Edits to a minibinder for a Henriciella lipocalin-like protein

The binder covered a stretch of strands and neighbouring loops on a lipocalin-like domain-containing protein from Henriciella, a surface mixing hydrophobic side chains with polar and acidic ones. The 78-residue minibinder met it with two helices and a trailing loop.

Target sequence: MAESPPAPPYARFLGHWELDPASCRYEQGDPPASGQYIIREEVGLLVFDMAWTDKAGDAHTASFSGKADGVAVPFEGTDLIDSFVIAAESPSELNSSAYLKGEKLMQATRTLIDDETMRIVQTVYLPDGSAPSNRSVYYKRG

Starting binder: HMTLEEKFEKEILEKEKRAKELKKEIDAVEAKVADGQDSDAILAHLASLRKQFLDLLAYIFFKFFPGFFIDKFSGFNQ

Backbone model:
């Protein structure tokens, strides 16, 4: 048996990813003009750092983190959701989801098309049963 | 950067407040409809409120989903 720990299930997602703006297919809002998505690990936590320039030219950043173990963690910052989950469903699928009272309200599905191409589909589940989605493709930068 | 973070916080709070106000209005009109007040004008008003609410929820979730609203609310519980 190898003595080193096995690679984490999300290992292929780690790195710097650059948005292909022409790939965006949005049902809600306008796609960004440019963007970067950094996925990294800090002491057992998976960290997602995003930076983008919107259609108007304004710069934005966002970040979140958690264990990719499929276990719901309480979320306290809004009444719109109460928990979130990060799950590495396979070596090529890394998902995050948010819930309110056990109902899934939104999900980001990250799929590796290959080692240098990641597709992200964000889906929101609305009270009328509709589920609009926004799709983007990212290429590995480093 | 502090200015960008402050803009997100203000917008999130403002949109959440509006969503709560819309939900309260919808609940009140739904109660009237359930009580038999179901004129065309009331039903049109309810449909308009529901559309505003759905549009607002979609805006909030799509805009803030990747960050789960603010970095300080990321999973820490270990």
């Amino acid at each position: 048996m190898a003595e080193s720990p096995p690679a984490p299930p999300y290992a292929r997602f780690l790195g710097h990813w650059e948005l292909d703006p022409a790939s965006c297919r949005y049902e809600q809002g306008d796609p960004p003009a440019s963007g970067q998505y950094i996925i990294r690990e800090e002491v057992g936590l998976l960290v997602f750092d995003m930076a983008w320039t919107d259609k108007a030219g304004d710069a934005h950043t966002a970040s979140f983190s958690g264990k990719a173990d499929g276990v719901a963690v309480p979320f306290e910052g809004t009444d719109l959701i109460d928990s979130f989950v990060i799950a590495a469903e396979s070596p090529s699928e890394l998902n995050s989801s948010a819930y309110l009272k056990g109902e899934k309200l939104m999900q980001a599905t990250r799929t590796l098309i290959d080692d240098e191409t990641m597709r992200i589909v964000q889906t929101v589940y609305l009270p009328d049963g509709s589920a609009p989605s926004n799709r983007s493709v990212y290429y590995k930068r480093g | 950067h502090m200015t960008l973070e402050e803009k997100f916080e203000k917008e999130i709070l403002e949109k959440e407040k509006r969503a709560k106000e819309l939900k309260k209005e919808i609940d009140a009109v739904e109660a009237k409809v359930a009580d038999g007040q179901d004129s065309d004008a009331i039903l049109a008003h309810l449909a308009s409120l529901r559309k505003q609410f759905l549009d607002l929820l979609a805006y909030i979730f799509f805009k803030f989903f990747p960050g789960f609203f603010i970095d300080k609310f990321s999973g820490f519980n270990q």

All structures and binding changes here were computed by a prediction model, not measured. Each step edited the incumbent, the best binder so far.

Step 1 made L54D in the second helix, where leucine lay against target Pro127 and Asp128. The edit was predicted to favor binding and was kept. The pose shifted, and Asp54 added contact with target Leu126 and a hydrogen bond to the Asp128 backbone, while binder Phe53 reached target Pro127. These gains probably outweighed having two negative charges close together.

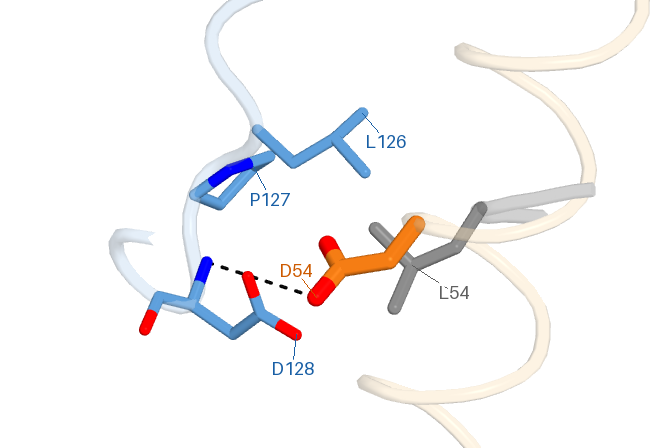
L54D, with the old side chain gray, the new one orange, and target Leu126, Pro127 and Asp128 blue. Throughout, dashed lines are the polar contacts of just the one model drawn; a bond that most other predictions lack is treated as absent in the text.

Step 2 tried E16H/G75N. Glu16, in the first helix, hydrogen-bonded to target Thr78 and touched Leu80; the binder's loop residue Gly75 had no steady partner. The pair was modelled as affinity-reducing and dropped. His16 kept those contacts and added a hydrogen bond to target Asp79, while Asn75 stayed free, so the contacts did not explain the loss.

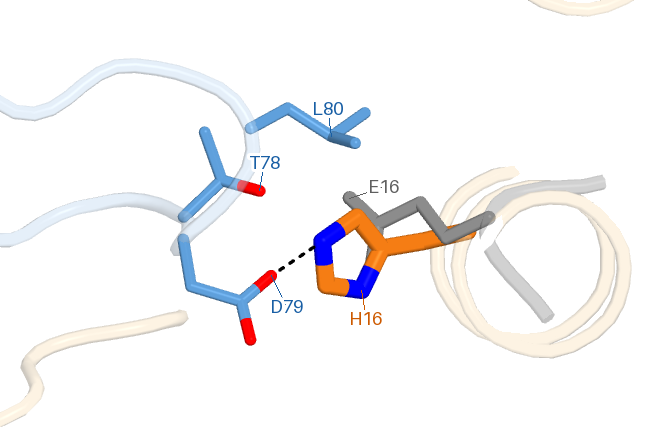
E16H beside target Thr78, Asp79 and Leu80.

Step 3 put F69G/K72N in the loop, where Phe69 rested on target Phe84 and Lys72 had no lasting contact. The variant was expected to bind about as before, and the incumbent stayed. Gly69 grazed target Gln122, and Asn72 formed a backbone-to-backbone hydrogen bond with target Ser63, possibly offsetting the missing ring.

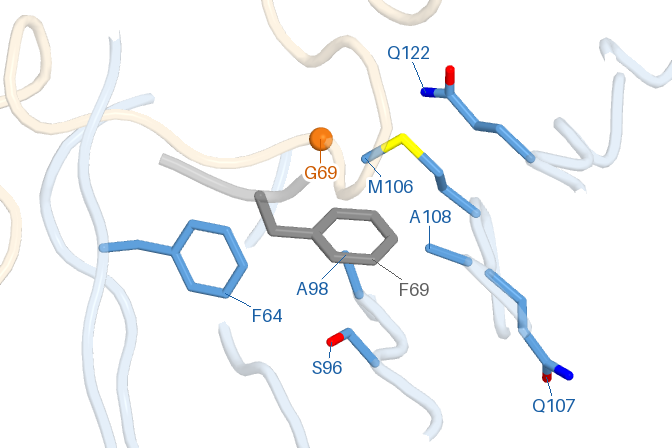
F69G with target residues including Phe64, Met106 and Gln122.

Step 4 tested F53L/F65Q. Phe53, in the second helix, touched target Pro127; Phe65, in the loop, met target Phe75 and Met106 and bonded through its backbone to Gln122. The model suggested that the pair hindered recognition, and it was dropped. In a shifted pose, Leu53 disengaged and Gln65 hydrogen-bonded to target Gln122 without the hydrophobic contacts. Losing either ring could have been responsible.

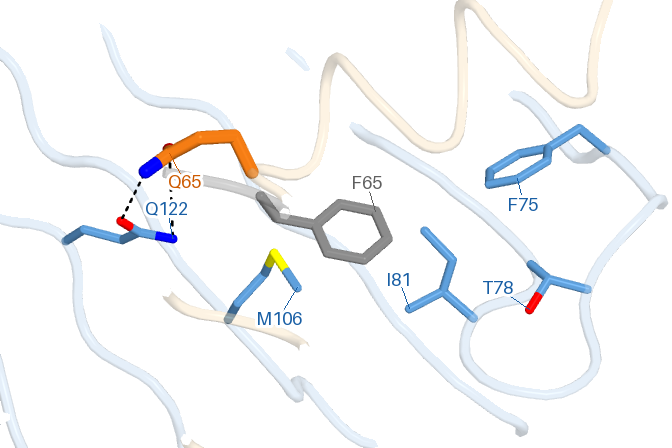
F65Q near target Phe75, Met106 and Gln122.

Step 5 introduced I70E/Q78I in the loop. Ile70 leaned on target Phe64, while the binder's terminal Gln78 had no steady partner. Predicted affinity turned out lower, so the incumbent held. The pose moved, Ile78 stayed free, and Glu70 only skimmed target Ala62, Ser63 and Phe64. A carboxylate probably suited that largely nonpolar patch poorly, though the edits were not separated.

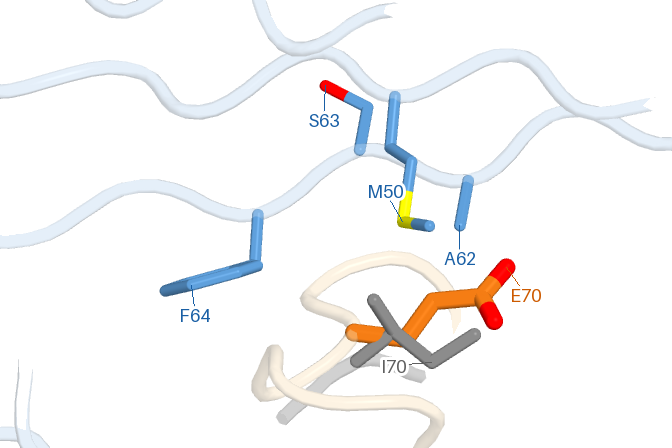
I70E with target Met50, Ala62, Ser63 and Phe64.

Step 6 made F8D/G75S. Phe8, in the first helix, lay against target His60, and Gly75 was unengaged. The computed effect was to lower affinity, and neither edit was kept. Asp8 hardly reached target His60, Ser75 found no partner, and the pose shifted, bringing the binder's first residues onto target Ser63 through Ser65. Lost packing may have mattered, as may lost glycine flexibility, since both variants replacing Gly75 fell behind.

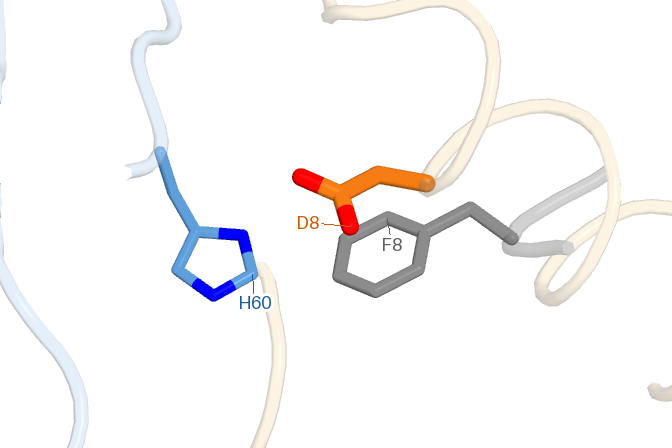
F8D beside target His60.

Step 7 combined F69G/D71M in the loop. Phe69 touched target Phe84, and Asp71 had no stable contact. The pair favored binding in the prediction and became the incumbent. Gly69 brushed target Met50, Ala62 and Phe64, while Met71 settled against target Trp52 and Ala62. A flexible hydrophobic chain replacing an idle charge was a plausible reason, although D71M was never tested alone.

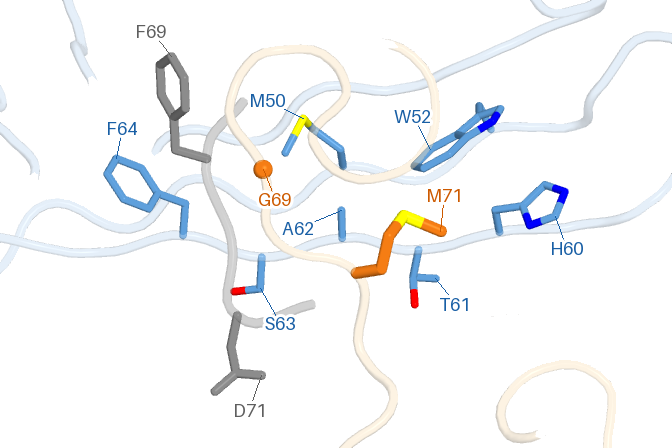
F69G/D71M among target Met50, Trp52, Ala62 and Phe64.

Step 8 tried A58L/F68L. Ala58, in the second helix, touched target Leu126; Phe68, in the loop, sat among target Phe64, Ser96, Ser97, Ala98 and Met106. The prediction was strongly affinity-reducing, and the pair was discarded. Leu68 reached only target Met106 and Ala108, Leu58 met target Gln28, Val124 and Pro132, and binder Asp54 lost its hold on target Asp128. An underfilled pocket, a helix displaced by extra bulk, or both could explain it.

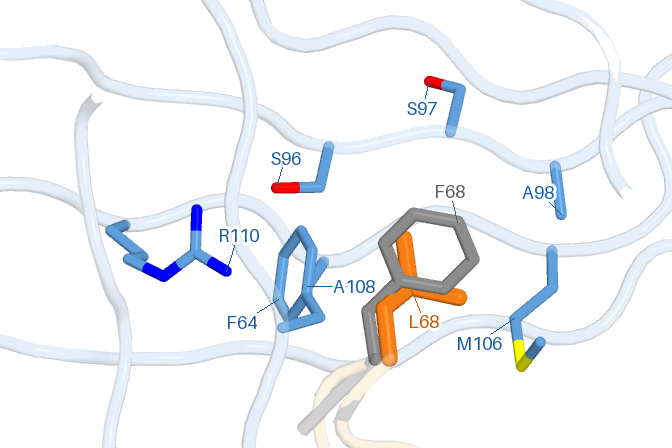
F68L with target Phe64, Ala98, Met106 and Ala108.

Step 9 placed P66L/I70H in the loop, where Pro66 rested on target Trp52 and Ile70 on target Phe64 and Phe75. Afterward the binder was expected to bind far more loosely, and the incumbent stood. The model could not place the variant reliably, leaving no contacts to interpret. The loop may have needed proline's rigidity or isoleucine's hydrophobic surface.

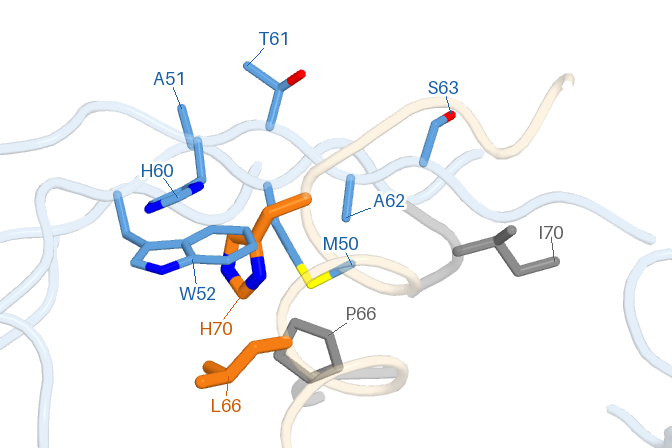
P66L/I70H laid onto the earlier design's pose, near target Trp52, His60 and Ser63.

Step 10 made D54Y. Asp54 touched target Leu126, Pro127 and Asp128 and hydrogen-bonded to the Asp128 backbone. The model suggested greatly hindered recognition, so aspartate stayed. Tyr54 still met target Pro127 and Asp128 but lacked the bond; binder Phe53 also left target Pro127, and binder Ile70 left target Phe64. With leucine also outranked, this site seemed to prefer a short hydrogen-bond acceptor to bulk.

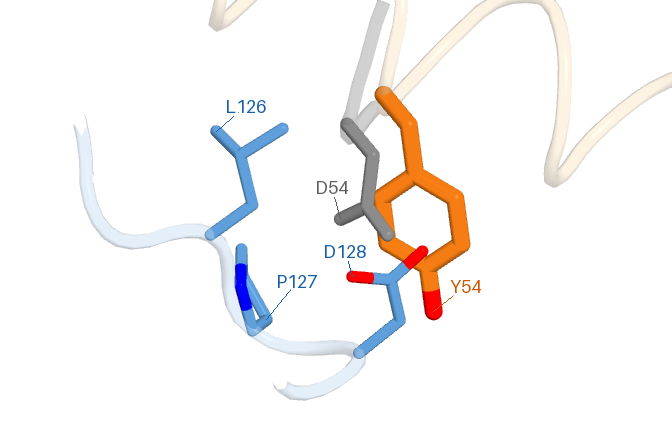
D54Y beside target Leu126, Pro127 and Asp128.

Step 11 tested P66E/G69W. Pro66 touched target Trp52, and Gly69 lightly met target Met50, Ala62 and Phe64. Computed affinity came out essentially unchanged, and the incumbent remained. Glu66 stayed against target Trp52 and Trp69 reached target Phe75. The shifted pose added contacts from binder Phe64 and Phe65 but broke hydrogen bonds from binder Asp54 and Phe61, so gains and losses perhaps cancelled.

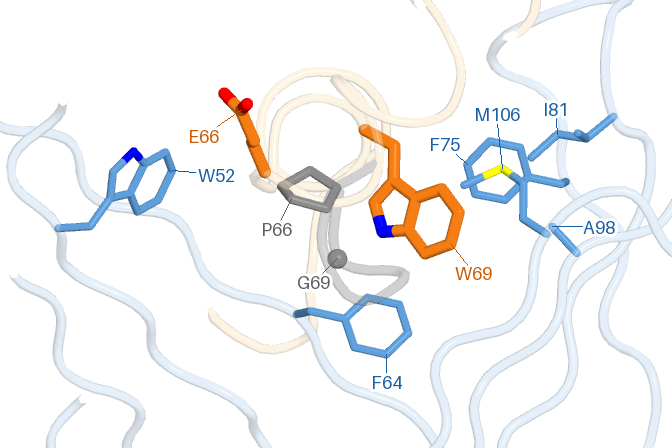
P66E/G69W near target Trp52, Phe64 and Phe75, with the old binder laid onto the new pose.

Step 12 introduced F8M/H45E. Phe8 rested on target His60, while His45, in the binder's second helix, had no steady partner. The pair raised predicted affinity and was carried forward. Met8 kept the contact with target His60, and Glu45 remained off the interface. The contacts explained neither the gain nor which edit supplied it.

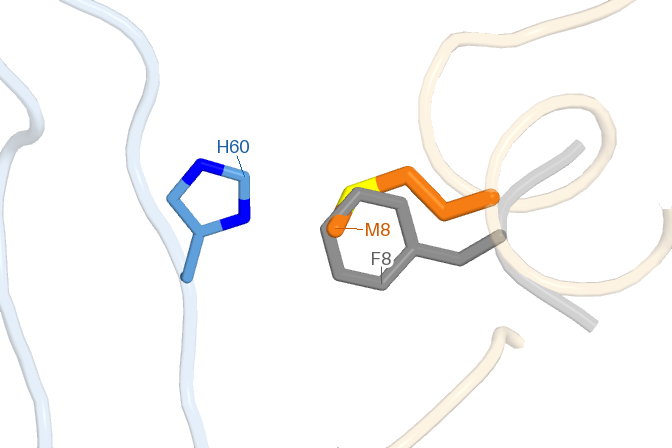
F8M beside target His60.

Step 13 tried L4H/P66Q. Leu4, in the first helix, touched target Asp58, and Pro66 lay on target Trp52. The pair was predicted to disfavor binding heavily and was dropped. His4 met target Asp58 and His60, while Gln66 only grazed target Asp30, Pro32, Trp52 and Gln122. Weaker packing against the tryptophan was a possible cause, since the tolerated Glu66 variant had preserved it, but His4 could not be excluded.

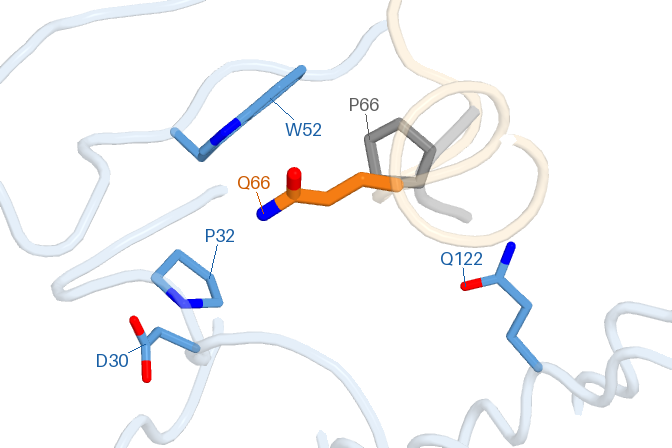
P66Q with target Asp30, Pro32, Trp52 and Gln122.

Step 14 made L57Y/I70N. Leu57, in the second helix, touched target Pro127; Ile70 met target Phe75 and Gly77 and paired backbones with Ser63. The variant was modelled as sharply affinity-reducing and set aside. Tyr57 moved to target Leu105 and Leu126, Asn70 scarcely reached target Ser63, and binder Asp54 and Gly67 lost hydrogen bonds. A polar residue at 70 may again have loosened the loop, though tyrosine's bulk could have contributed.

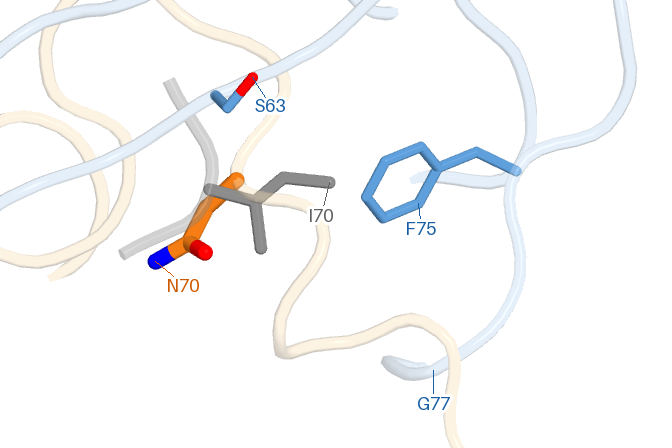
I70N near target Ser63, Phe75 and Gly77.

Step 15 tested M8L/M71L. Met8 touched target His60, and Met71 touched target Trp52 and His60. The binder was expected to bind much as before, so both methionines stayed. Leu8 made only glancing contact with target His60, and Leu71 switched to target Phe64. One hydrophobic contact may have substituted for another.

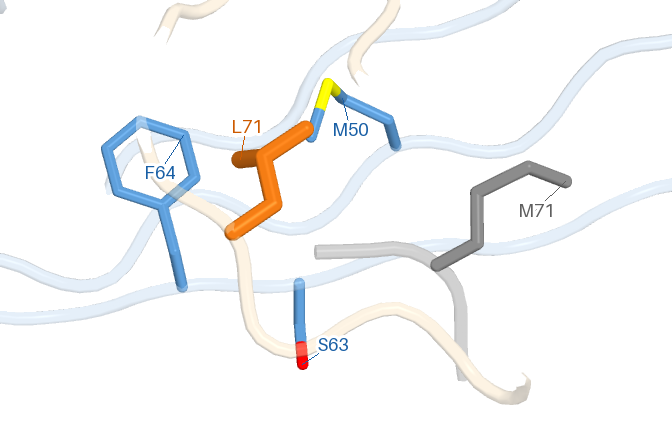
M71L near target Met50, Ser63 and Phe64, with the old binder laid onto the new pose.

Step 16 put I12F/A19L in the first helix, where Ile12 had no steady contact and Ala19 touched target Leu80. The model suggested enhanced recognition, and the pair was kept. Phe12 lay against target Thr78 and Leu80, while Leu19 only brushed Leu80. Among other rearrangements, binder Glu16 gained a hydrogen bond to the backbone of target Asp79, despite their like charges. The ring's longer reach plausibly helped, though neither edit was isolated.

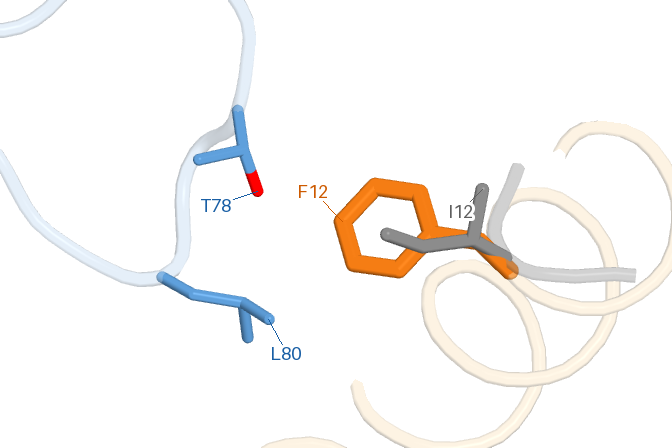
I12F beside target Thr78 and Leu80.

The overall best design carried F8M/I12F/A19L/H45E/L54D/F69G/D71M. Its predicted binding ranked far above the start's, and its interface was modelled with confidence.

Final binder: HMTLEEKMEKEFLEKEKRLKELKKEIDAVEAKVADGQDSDAILAELASLRKQFDDLLAYIFFKFFPGFGIMKFSGFNQ

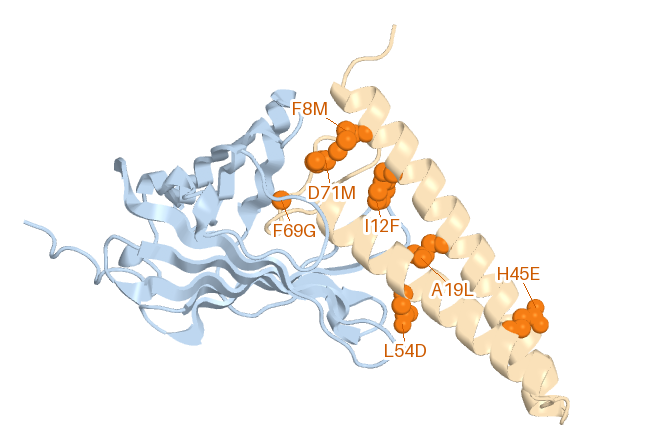
The final complex, with the target pale blue, the binder pale orange, and side chains differing from the start as orange spheres.

Overall, the predictions favored a hydrophobic interface edged with hydrogen bonds. Binder Phe61, Phe62, Phe65 and Phe68 covered the target strands around Met106 and Val124, while binder Phe12, Glu16 and Lys20 met the target's Thr78 to Leu80 loop through packing, hydrogen bonds and a salt bridge. Binder positions 20, 61 and 62 were never varied. The clearest preference, and the only one isolated by single edits, was aspartate at binder position 54, bonded to the backbone of target Asp128.

More tentatively, the predictions favored a binder with isoleucine at 70, methionine or leucine at 8 and 71, and a residue at 66 that stayed against target Trp52, while position 69 tolerated very different sizes. They argued against tyrosine at 54 and, from paired edits, against polar side chains at 65 or 70, aspartate at 8, replacing Gly75, and shrinking Phe68 while enlarging Ala58.